# Reshaping a helical minibinder against GrpE

The target was the protein GrpE from the Parcubacteria group: MSEDLKKKSAPEGQDSLNEIRRQLEECQKKRDEYLAGWQRARADFLNYKKDEMERMAELVKFANVELILKILPVLDNFYEAEKKLKSAETEDVKGLLQIRVQFEDFFKRQGVEEIKSLGEKFDPNFHEAVEQVELKDKEPGTIIEEIQKGYTLQGKVIRPAKVKIVK

The starting design was an 84-residue minibinder: MSRREREERRRERERLERAEREARRFARLFAPMTRALREFVDRLFKSGPHDAALRLEAALAILREMEPQLEAAVRALRRARRRR

Backbone model:
């Protein structure tokens, strides 16, 4: 359908030029309205895409942290079992060690690092003091025992170390 | 779209791709590790310290519970990477 042909059937040169000018101005107005609408829709879409990418990045970080946090008790049980085995040279200890190393290799590849505890000064950002004792030959705040290992992920504490400190 | 915006999108896609690859690598190791641990636990119940066996059986239970969650996470990461 051609609505433009109806409008161009005007008779006289001056009136025809004035009508064409008016039609051009209306067309330019509609063009500007559509352009503004398109620019607003484009901005909304780009903001939506940015927000969606940020949510995906958070889901990836959450999934890794959640999985790591669920595996940490497995490592805790490995270390507890190793304490109950009496010899590091037995076949039983070697078998367990091989399995534990596979988990630890995965953690290291993800940027998980063990929090240094024994012999360090207590730092509430990294450690949780679960027991305090008096020792004459140690400075107050010195960590003398690690009850549970703590870990960081890419420098951020995901589980503090549980420690025993000097009072 | 600016060059800065294109680089940010490319870096994000690369992070998602790396995350999926690492999760899938871990998932592929999961079943052999749980099988090896089960065999080890069975040996300990038979001839070793029962306390150690009980600790490792608790670890095995955790791993068994996690396996479907890990597989679901890998599928979710793959979907997110391919759609974007």
């Amino acid at each position: 359908m051609s609505e433009d042909l109806k409008k161009k059937s005007a008779p006289e040169g001056q009136d025809s030029l004035n009508e064409i000018r008016r039609q051009l101005e209306e067309c330019q107005k509609k063009r500007d309205e559509y352009l503004a609408g398109w620019q607003r829709a484009r901005a909304d879409f780009l903001n939506y895409k940015k927000d969606e990418m940020e949510r995906m990045a958070e889901l990836v970080k959450f999934a890794n942290v959640e999985l790591i946090l669920k595996i940490l008790p497995v490592l805790d049980n490995f270390y507890e079992a190793e304490k109950k085995l009496k010899s590091a040279e037995t076949e039983d200890v070697k078998g367990l060690l091989q399995i534990r190393v596979q988990f630890e290799d995965f953690f290291k590849r993800q940027g998980v690092e063990e929090i240094k505890s024994l012999g360090e000064k207590f730092d509430p950002n990294f450690h949780e003091a679960v027991e305090q004792v008096e020792l004459k030959d140690k400075e107050p705040g010195t960590i003398i025992e690690e009850i549970q290992k703590g870990y960081t992920l890419q420098g951020k504490v995901i589980r503090p170390a549980k420690v025993k400190i000097v009072k | 779209m600016s060059r800065r915006e294109r680089e940010e999108r490319r870096r994000e896609r690369e992070r998602l791709e790396r995350a999926e690859r690492e999760a899938r690598r871990f998932a592929r190791l999961f079943a052999p590790m749980t099988r090896a641990l089960r065999e080890f636990v069975d040996r300990l119940f038979k001839s070793g310290p029962h306390d150690a066996a009980l600790r490792l059986e608790a670890a095995l239970a955790i791993l068994r519970e996690m396996e479907p969650q890990l597989e679901a996470a890998v599928r979710a990461l793959r979907r997110a990477r391919r759609r974007r």

The binder laid two helices, joined by a short loop, against a mostly helical site. There the target offered hydrophobic side chains, including Leu67, Ile71, Val74, Phe78, Leu96, Phe103 and Phe106, bordered by polar ones such as Asn77, Asp92 and Gln102. Every structure and binding outcome here was computed, and none was measured.

## Step 1: alanine 19 to glycine, arginine 55 to lysine, glutamine 69 to tryptophan

In this binder, these mutations were predicted to reduce binding, so the starting design remained the current lead. On the second helix, Arg55 had hydrogen-bonded to the target's Asn77, while Lys55 left that residue and rested against Glu80 and Lys84. Trp69 gave up a hydrogen bond to the target's Lys70, and Gly19, a poor helix former, only grazed the target. Any of the three could have contributed.

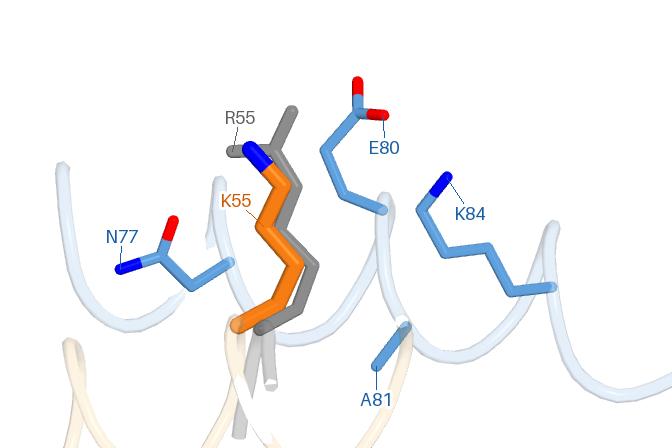
Arginine 55 to lysine beside Asn77, Glu80, Ala81 and Lys84, with the old side chain gray, the new one orange and target residues blue. In every panel, a dashed line is a polar contact in that particular model; the discussion ignores those that don't recur across predictions.

## Step 2: glutamate 8 to phenylalanine, proline 49 to glutamate, arginine 55 to isoleucine

For this variant, the predicted strength of binding grew, and it became the current lead. In the binder's loop, Pro49 had simply leaned on the target's Leu85. Glu49 added hydrogen bonds to the backbone of Lys86 and Ser87, despite sitting near the like-charged Asp92. Ile55 stayed against the target's Asn77 and Glu80 and also reached Ala81 and Lys84, suggesting that this spot suited a hydrophobic side chain. Phe8 made no lasting contact.

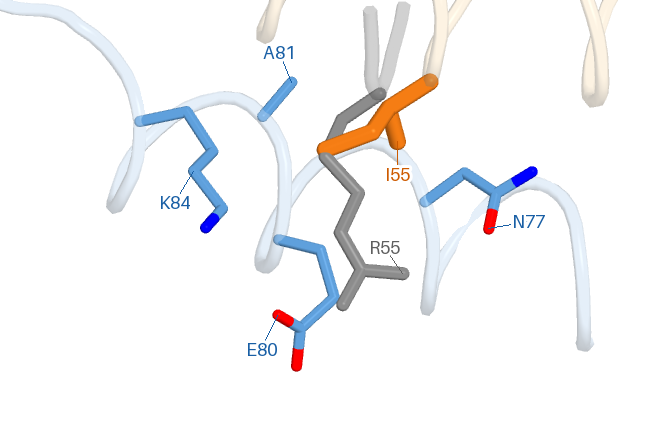
Arginine 55 to isoleucine beside the target's Asn77, Glu80, Ala81 and Lys84.

## Step 3: phenylalanine 40 to tryptophan, alanine 52 to tryptophan, glutamine 69 to valine

These mutations left the modelled hold on the target far looser, and were dropped. Phe40, on the first helix, had covered the target's Gly95, Leu96 and Ile99, and Ala52, on the second, had fitted against Ala81 and Leu85. Gln69 was peripheral. The variant could not be placed reliably, perhaps because the tryptophans needed more room than those surfaces allowed.

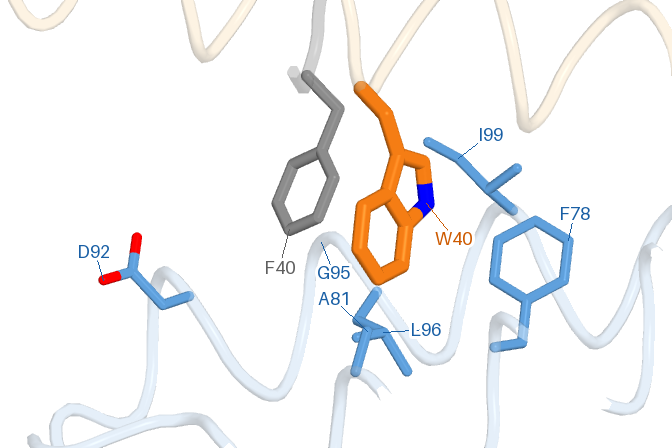
Phenylalanine 40 to tryptophan, overlaid on the earlier pose, near the target's Gly95, Leu96 and Ile99.

## Step 4: leucine 44 to methionine, leucine 56 to isoleucine, glutamine 69 to leucine

Next to the current lead, this variant was predicted to bind about equally well, and it was not kept. Ile56 met the same target residues as leucine had (Phe78, Ala81 and Leu96), and Met44 still lay against Asp92. Leu69 made fuller contact with the target's Lys70. Small gains and losses elsewhere may have cancelled out.

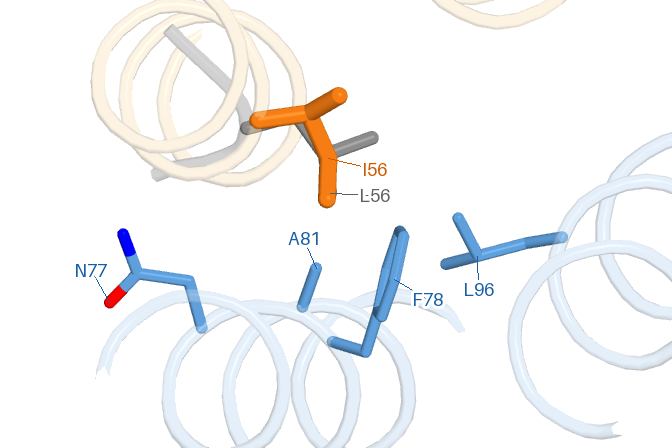
Leucine 56 to isoleucine, with the old binder overlaid on the new pose, near the target's Phe78, Ala81 and Leu96.

## Step 5: glycine 48 to proline, isoleucine 62 to valine, leucine 63 to phenylalanine

The computed result was much weaker binding, with no dependable pose, and the lead stood. On the second helix, Ile62 and Leu63 had both touched the target's Val74, with Leu63 also reaching Phe103. Shrinking one and enlarging the other may have spoiled that fit, or proline may have strained the binder's loop.

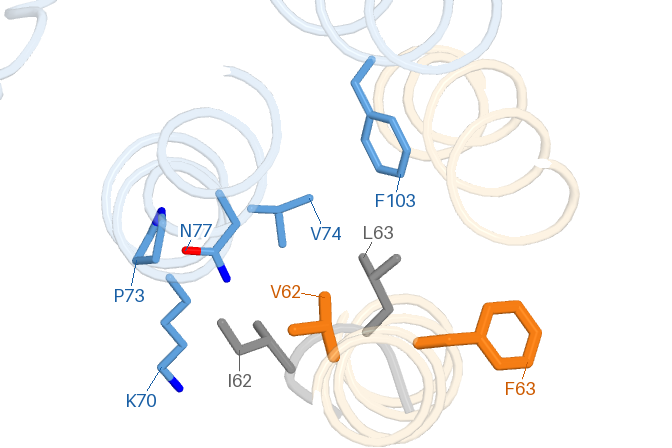
Isoleucine 62 to valine and leucine 63 to phenylalanine, overlaid on the earlier pose, near the target's Val74 and Phe103.

## Step 6: leucine 37 to phenylalanine, isoleucine 62 to tryptophan

This pair was predicted to reduce binding sharply and was discarded. Leu37, on the first helix, had nestled against the target's Phe78 and Ile99, and Ile62 against Val74. No convincing complex emerged, so crowding by the aromatic rings is only a plausible explanation.

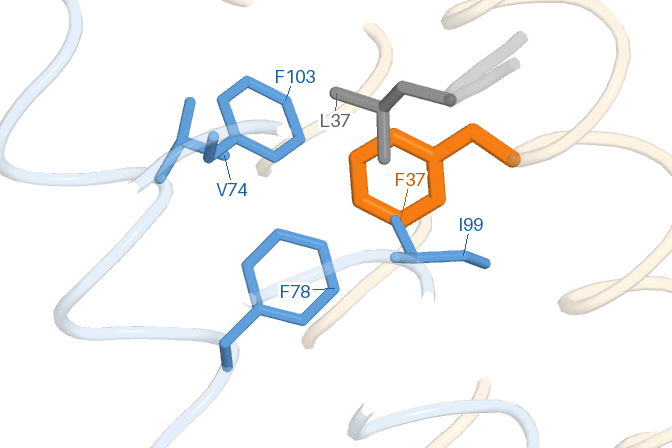
Leucine 37 to phenylalanine near the target's Val74, Phe78, Ile99 and Phe103.

## Step 7: phenylalanine 30 to tyrosine, leucine 63 to phenylalanine, methionine 66 to phenylalanine

For this variant, predicted binding strength fell steeply, leaving the lead unchanged. Phe66 kept methionine's target partners, Leu67, Lys70 and Ile71, but Phe63 lost Val74 and Tyr30 lost a faint contact with Ile71. The binder shifted, and its Glu49 let go of the target's Lys86. Added bulk may have pushed the helices out of position.

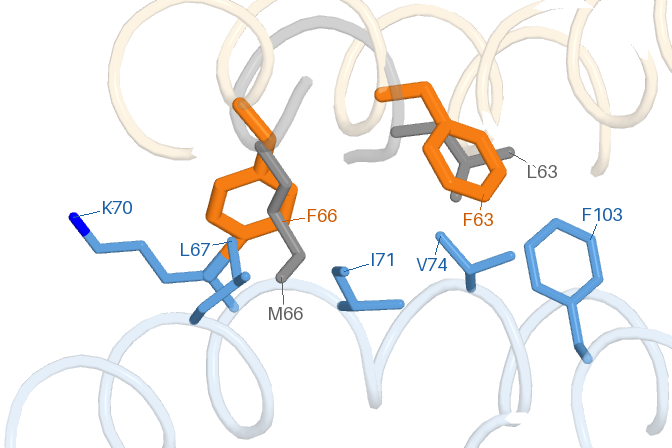
Methionine 66 and leucine 63 to phenylalanine, with the old binder overlaid on the new pose, near the target's Leu67, Ile71, Val74 and Phe103.

## Step 8: leucine 44 to isoleucine, leucine 56 to glutamate, alanine 59 to leucine, glutamine 69 to asparagine

These mutations left the predicted grip far looser, without a trustworthy pose, and none was retained. Glu56 put a charge where leucine had met the target's hydrophobic Phe78 and Leu96, which was probably costly. Leu59 also added bulk where alanine had sat close to the target's Val74 and Asn77. The other two swaps were chemically milder.

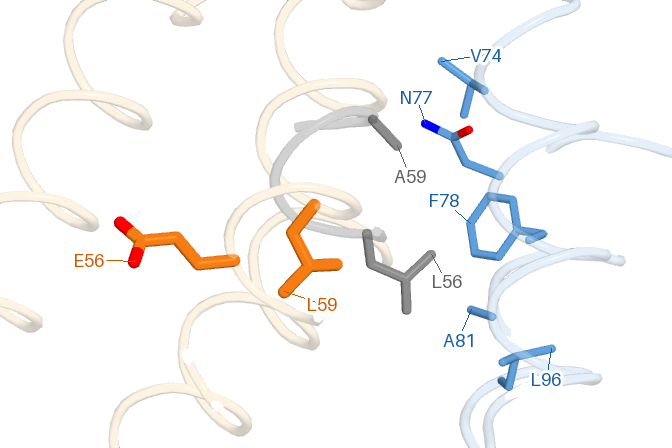
Leucine 56 to glutamate and alanine 59 to leucine, overlaid on the earlier pose, near the target's Val74, Asn77, Phe78 and Leu96.

## Step 9: phenylalanine 30 to tryptophan, alanine 52 to leucine, isoleucine 55 to serine, isoleucine 62 to serine

Next to the current lead, this variant was expected to bind far worse, and it was set aside. The serines removed hydrophobic surface that had covered the target from Val74 to Lys84, while positions 30 and 52 grew larger. With no reliable pose, these effects could not be separated.

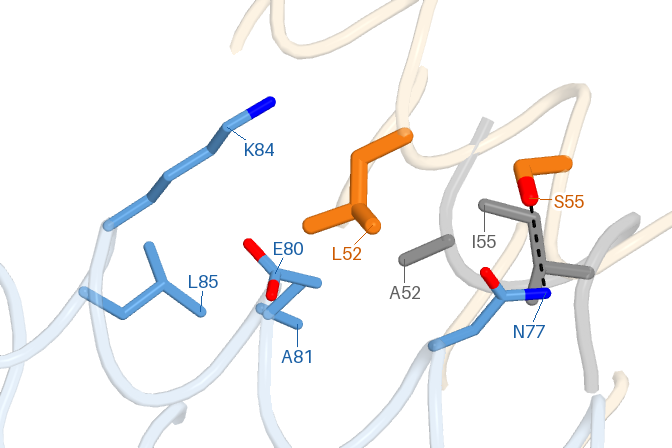
Isoleucine 55 to serine and alanine 52 to leucine near the target's Asn77, Ala81, Lys84 and Leu85.

## Step 10: arginine 4 to aspartate, alanine 59 to serine

The computation gave tighter binding, making this the current lead. Ser59 kept alanine's contact with the target's Val74 and added a hydrogen bond to Asn77. A small hydroxyl seems well suited to this close approach beside a polar residue. Position 4 made no stable contact before or after, though an indirect contribution remains possible.

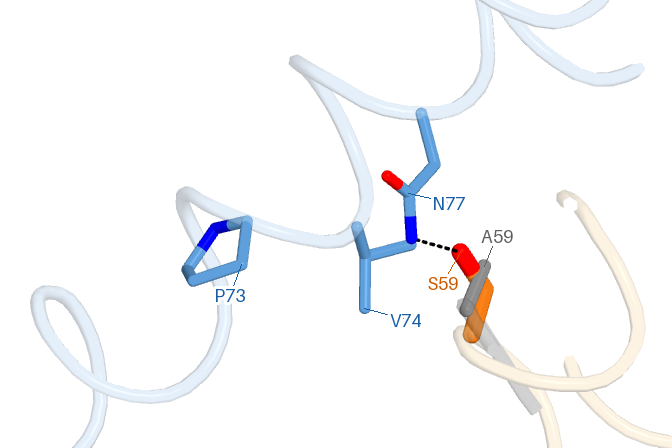
Alanine 59 to serine, with the old binder overlaid on the new pose, beside the target's Pro73, Val74 and Asn77.

## Step 11: glutamate 22 to arginine, phenylalanine 26 to histidine, serine 47 to histidine, aspartate 51 to glycine

In this binder, the four mutations boosted predicted binding and were all carried forward. On the first helix, Phe26 had touched the target's Ile71 and Phe106. His26 lay against Leu67 and Phe106 and hydrogen-bonded to Gln110, so a polar ring may suit this border of the hydrophobic patch. His47 preserved serine's hydrogen bond to the target's Asp92 and added packing against it. Arg22 only brushed the target's Asn64, and Gly51 largely withdrew from Lys84.

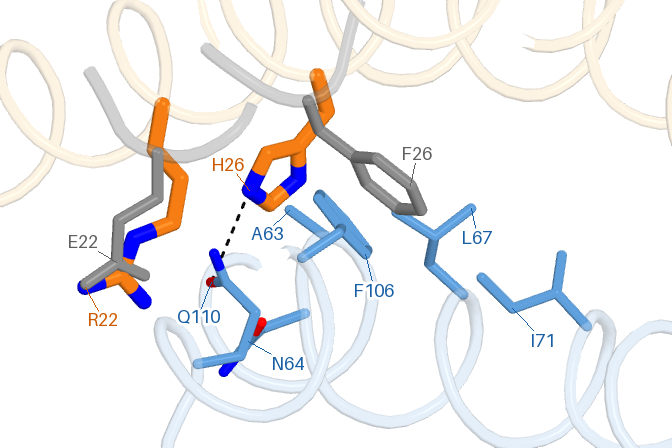
Phenylalanine 26 to histidine and glutamate 22 to arginine near the target's Asn64, Leu67, Phe106 and Gln110.

## Step 12: alanine 36 to glutamine, phenylalanine 40 to leucine, valine 74 to isoleucine

For this variant, modelled binding strength grew, and it took over as the current lead. Ala36 had scarcely reached the target's Ile99, whereas the longer Gln36 lay along it and hydrogen-bonded to Gln102. Leu40 still covered the target's Gly95, Leu96 and Ile99 but released Asp92, which formed a salt bridge with the binder's Arg43. The binder's Ile74 stayed off the interface. The new polar pairings may explain the gain.

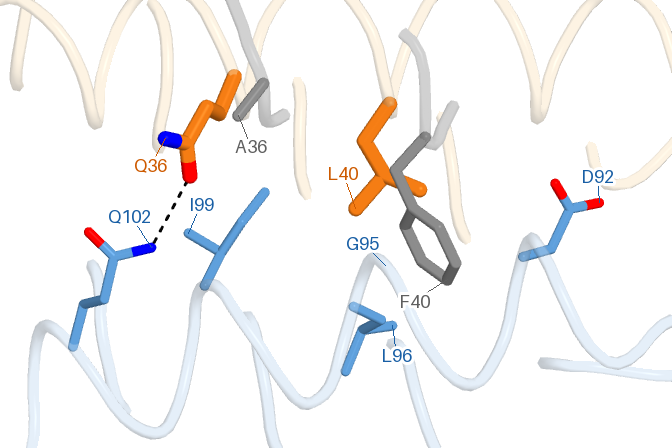
Phenylalanine 40 to leucine and alanine 36 to glutamine near the target's Asp92, Leu96, Ile99 and Gln102.

## Step 13: arginine 3 to proline, glutamate 12 to valine, methionine 33 to leucine

These mutations left the predicted hold about as it was, and were not adopted. Leu33 met the target's Gln102 and Phe103 just as methionine had, suggesting that either side chain could serve. Near the start of the first helix, Pro3 and Val12 made little or no contact.

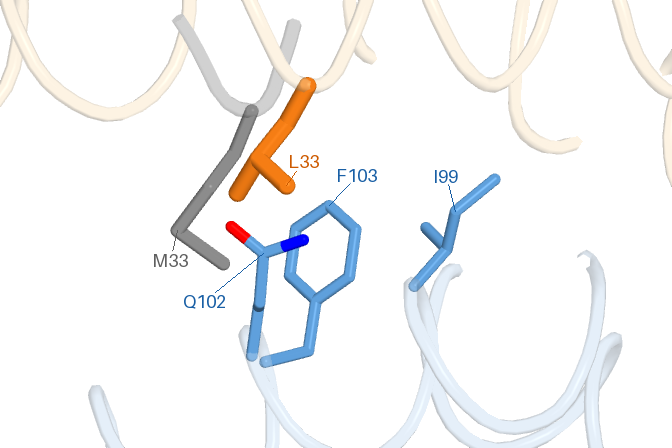
Methionine 33 to leucine near the target's Ile99, Gln102 and Phe103.

## Step 14: arginine 15 to phenylalanine, alanine 31 to glutamate, methionine 66 to valine

This variant was predicted to bind about as well as the current lead, which stayed in place. Phe15 gained contacts that arginine had lacked, with the target's Met56, Ala57 and Val60. Val66 kept the target's Ile71 but traded Leu67 for Lys70, and Glu31 stayed clear. Extra packing did not bring a net gain here.

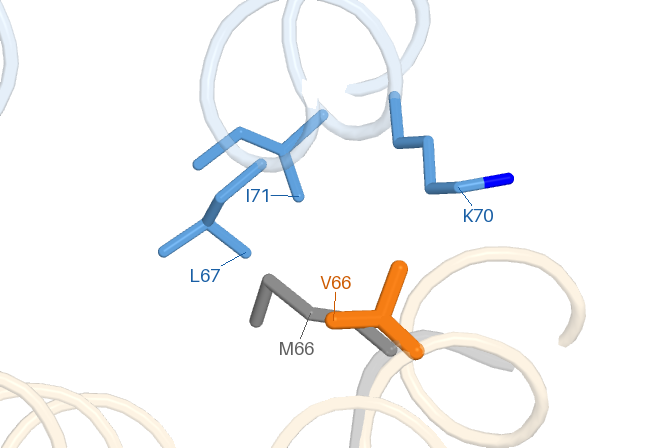
Methionine 66 to valine, with the old binder overlaid on the new pose, near the target's Leu67, Lys70 and Ile71.

## Step 15: arginine 22 to histidine, alanine 52 to tyrosine, leucine 77 to tyrosine

The computed outcome was much weaker binding, and the variant was dropped. Tyr52 hydrogen-bonded to the backbone of the target's Lys84 and Leu85 but lost alanine's contact with Ala81. His22 lost the target's Asn64, while the binder's Tyr77 picked up Leu59. These contacts do not fully explain the drop, although every variant that enlarged position 52 fared badly.

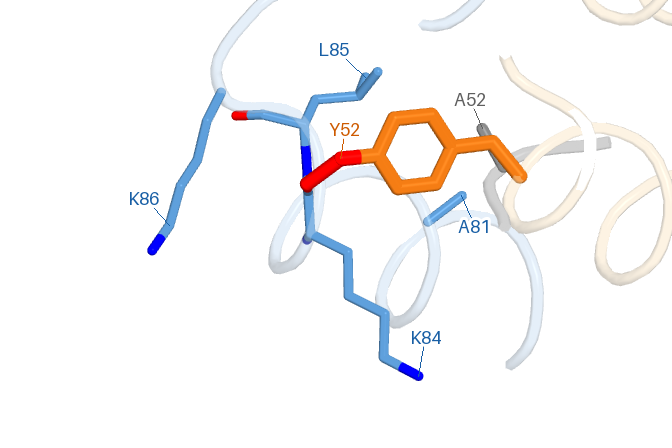
Alanine 52 to tyrosine, with the old binder overlaid on the new pose, near the target's Ala81, Lys84 and Leu85.

## The final design

The best design came from step 12 and also carried the mutations of steps 2, 10 and 11: MSRDEREFRRRERERLERAERRARRHARLFAPMTRQLRELVDRLFKHGEHGAALILEASLAILREMEPQLEAAIRALRRARRRR

It was predicted to bind far better than the starting design, with a confidently modelled interface.

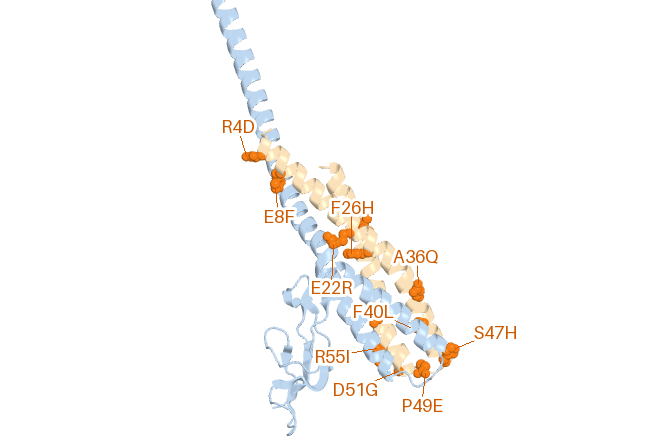
The final complex, with the target pale blue, the binder pale orange and side chains that differ from the start as orange spheres.

## What this target wants

The predictions favor a closely fitted hydrophobic core. The binder's Phe30, Met33, Leu37 and Leu40 on the first helix, with Ile55, Leu56, Ile62, Leu63 and Met66 on the second, covered the target from Leu67 to Phe106. Aliphatic swaps at binder positions 33, 56 and 66 appeared tolerable, while positions 52 and 59 did best with small side chains.

Around that core, the models favor polar partners: Ser59 for the target's Asn77, Gln36 for Gln102, Arg43 and His47 for Asp92, and Glu49 for the backbone of Lys86 and Ser87. His26 offered both a ring and a hydrogen bond, which in the final model went to the backbone of the target's Ala63.

The predictions argue against extra bulk at binder positions 30, 37, 40, 52, 62 and 63, a charge at 56, or serine in place of the isoleucines at 55 and 62. Because every step combined mutations, these preferences are inferences, and no single change was isolated as a cause.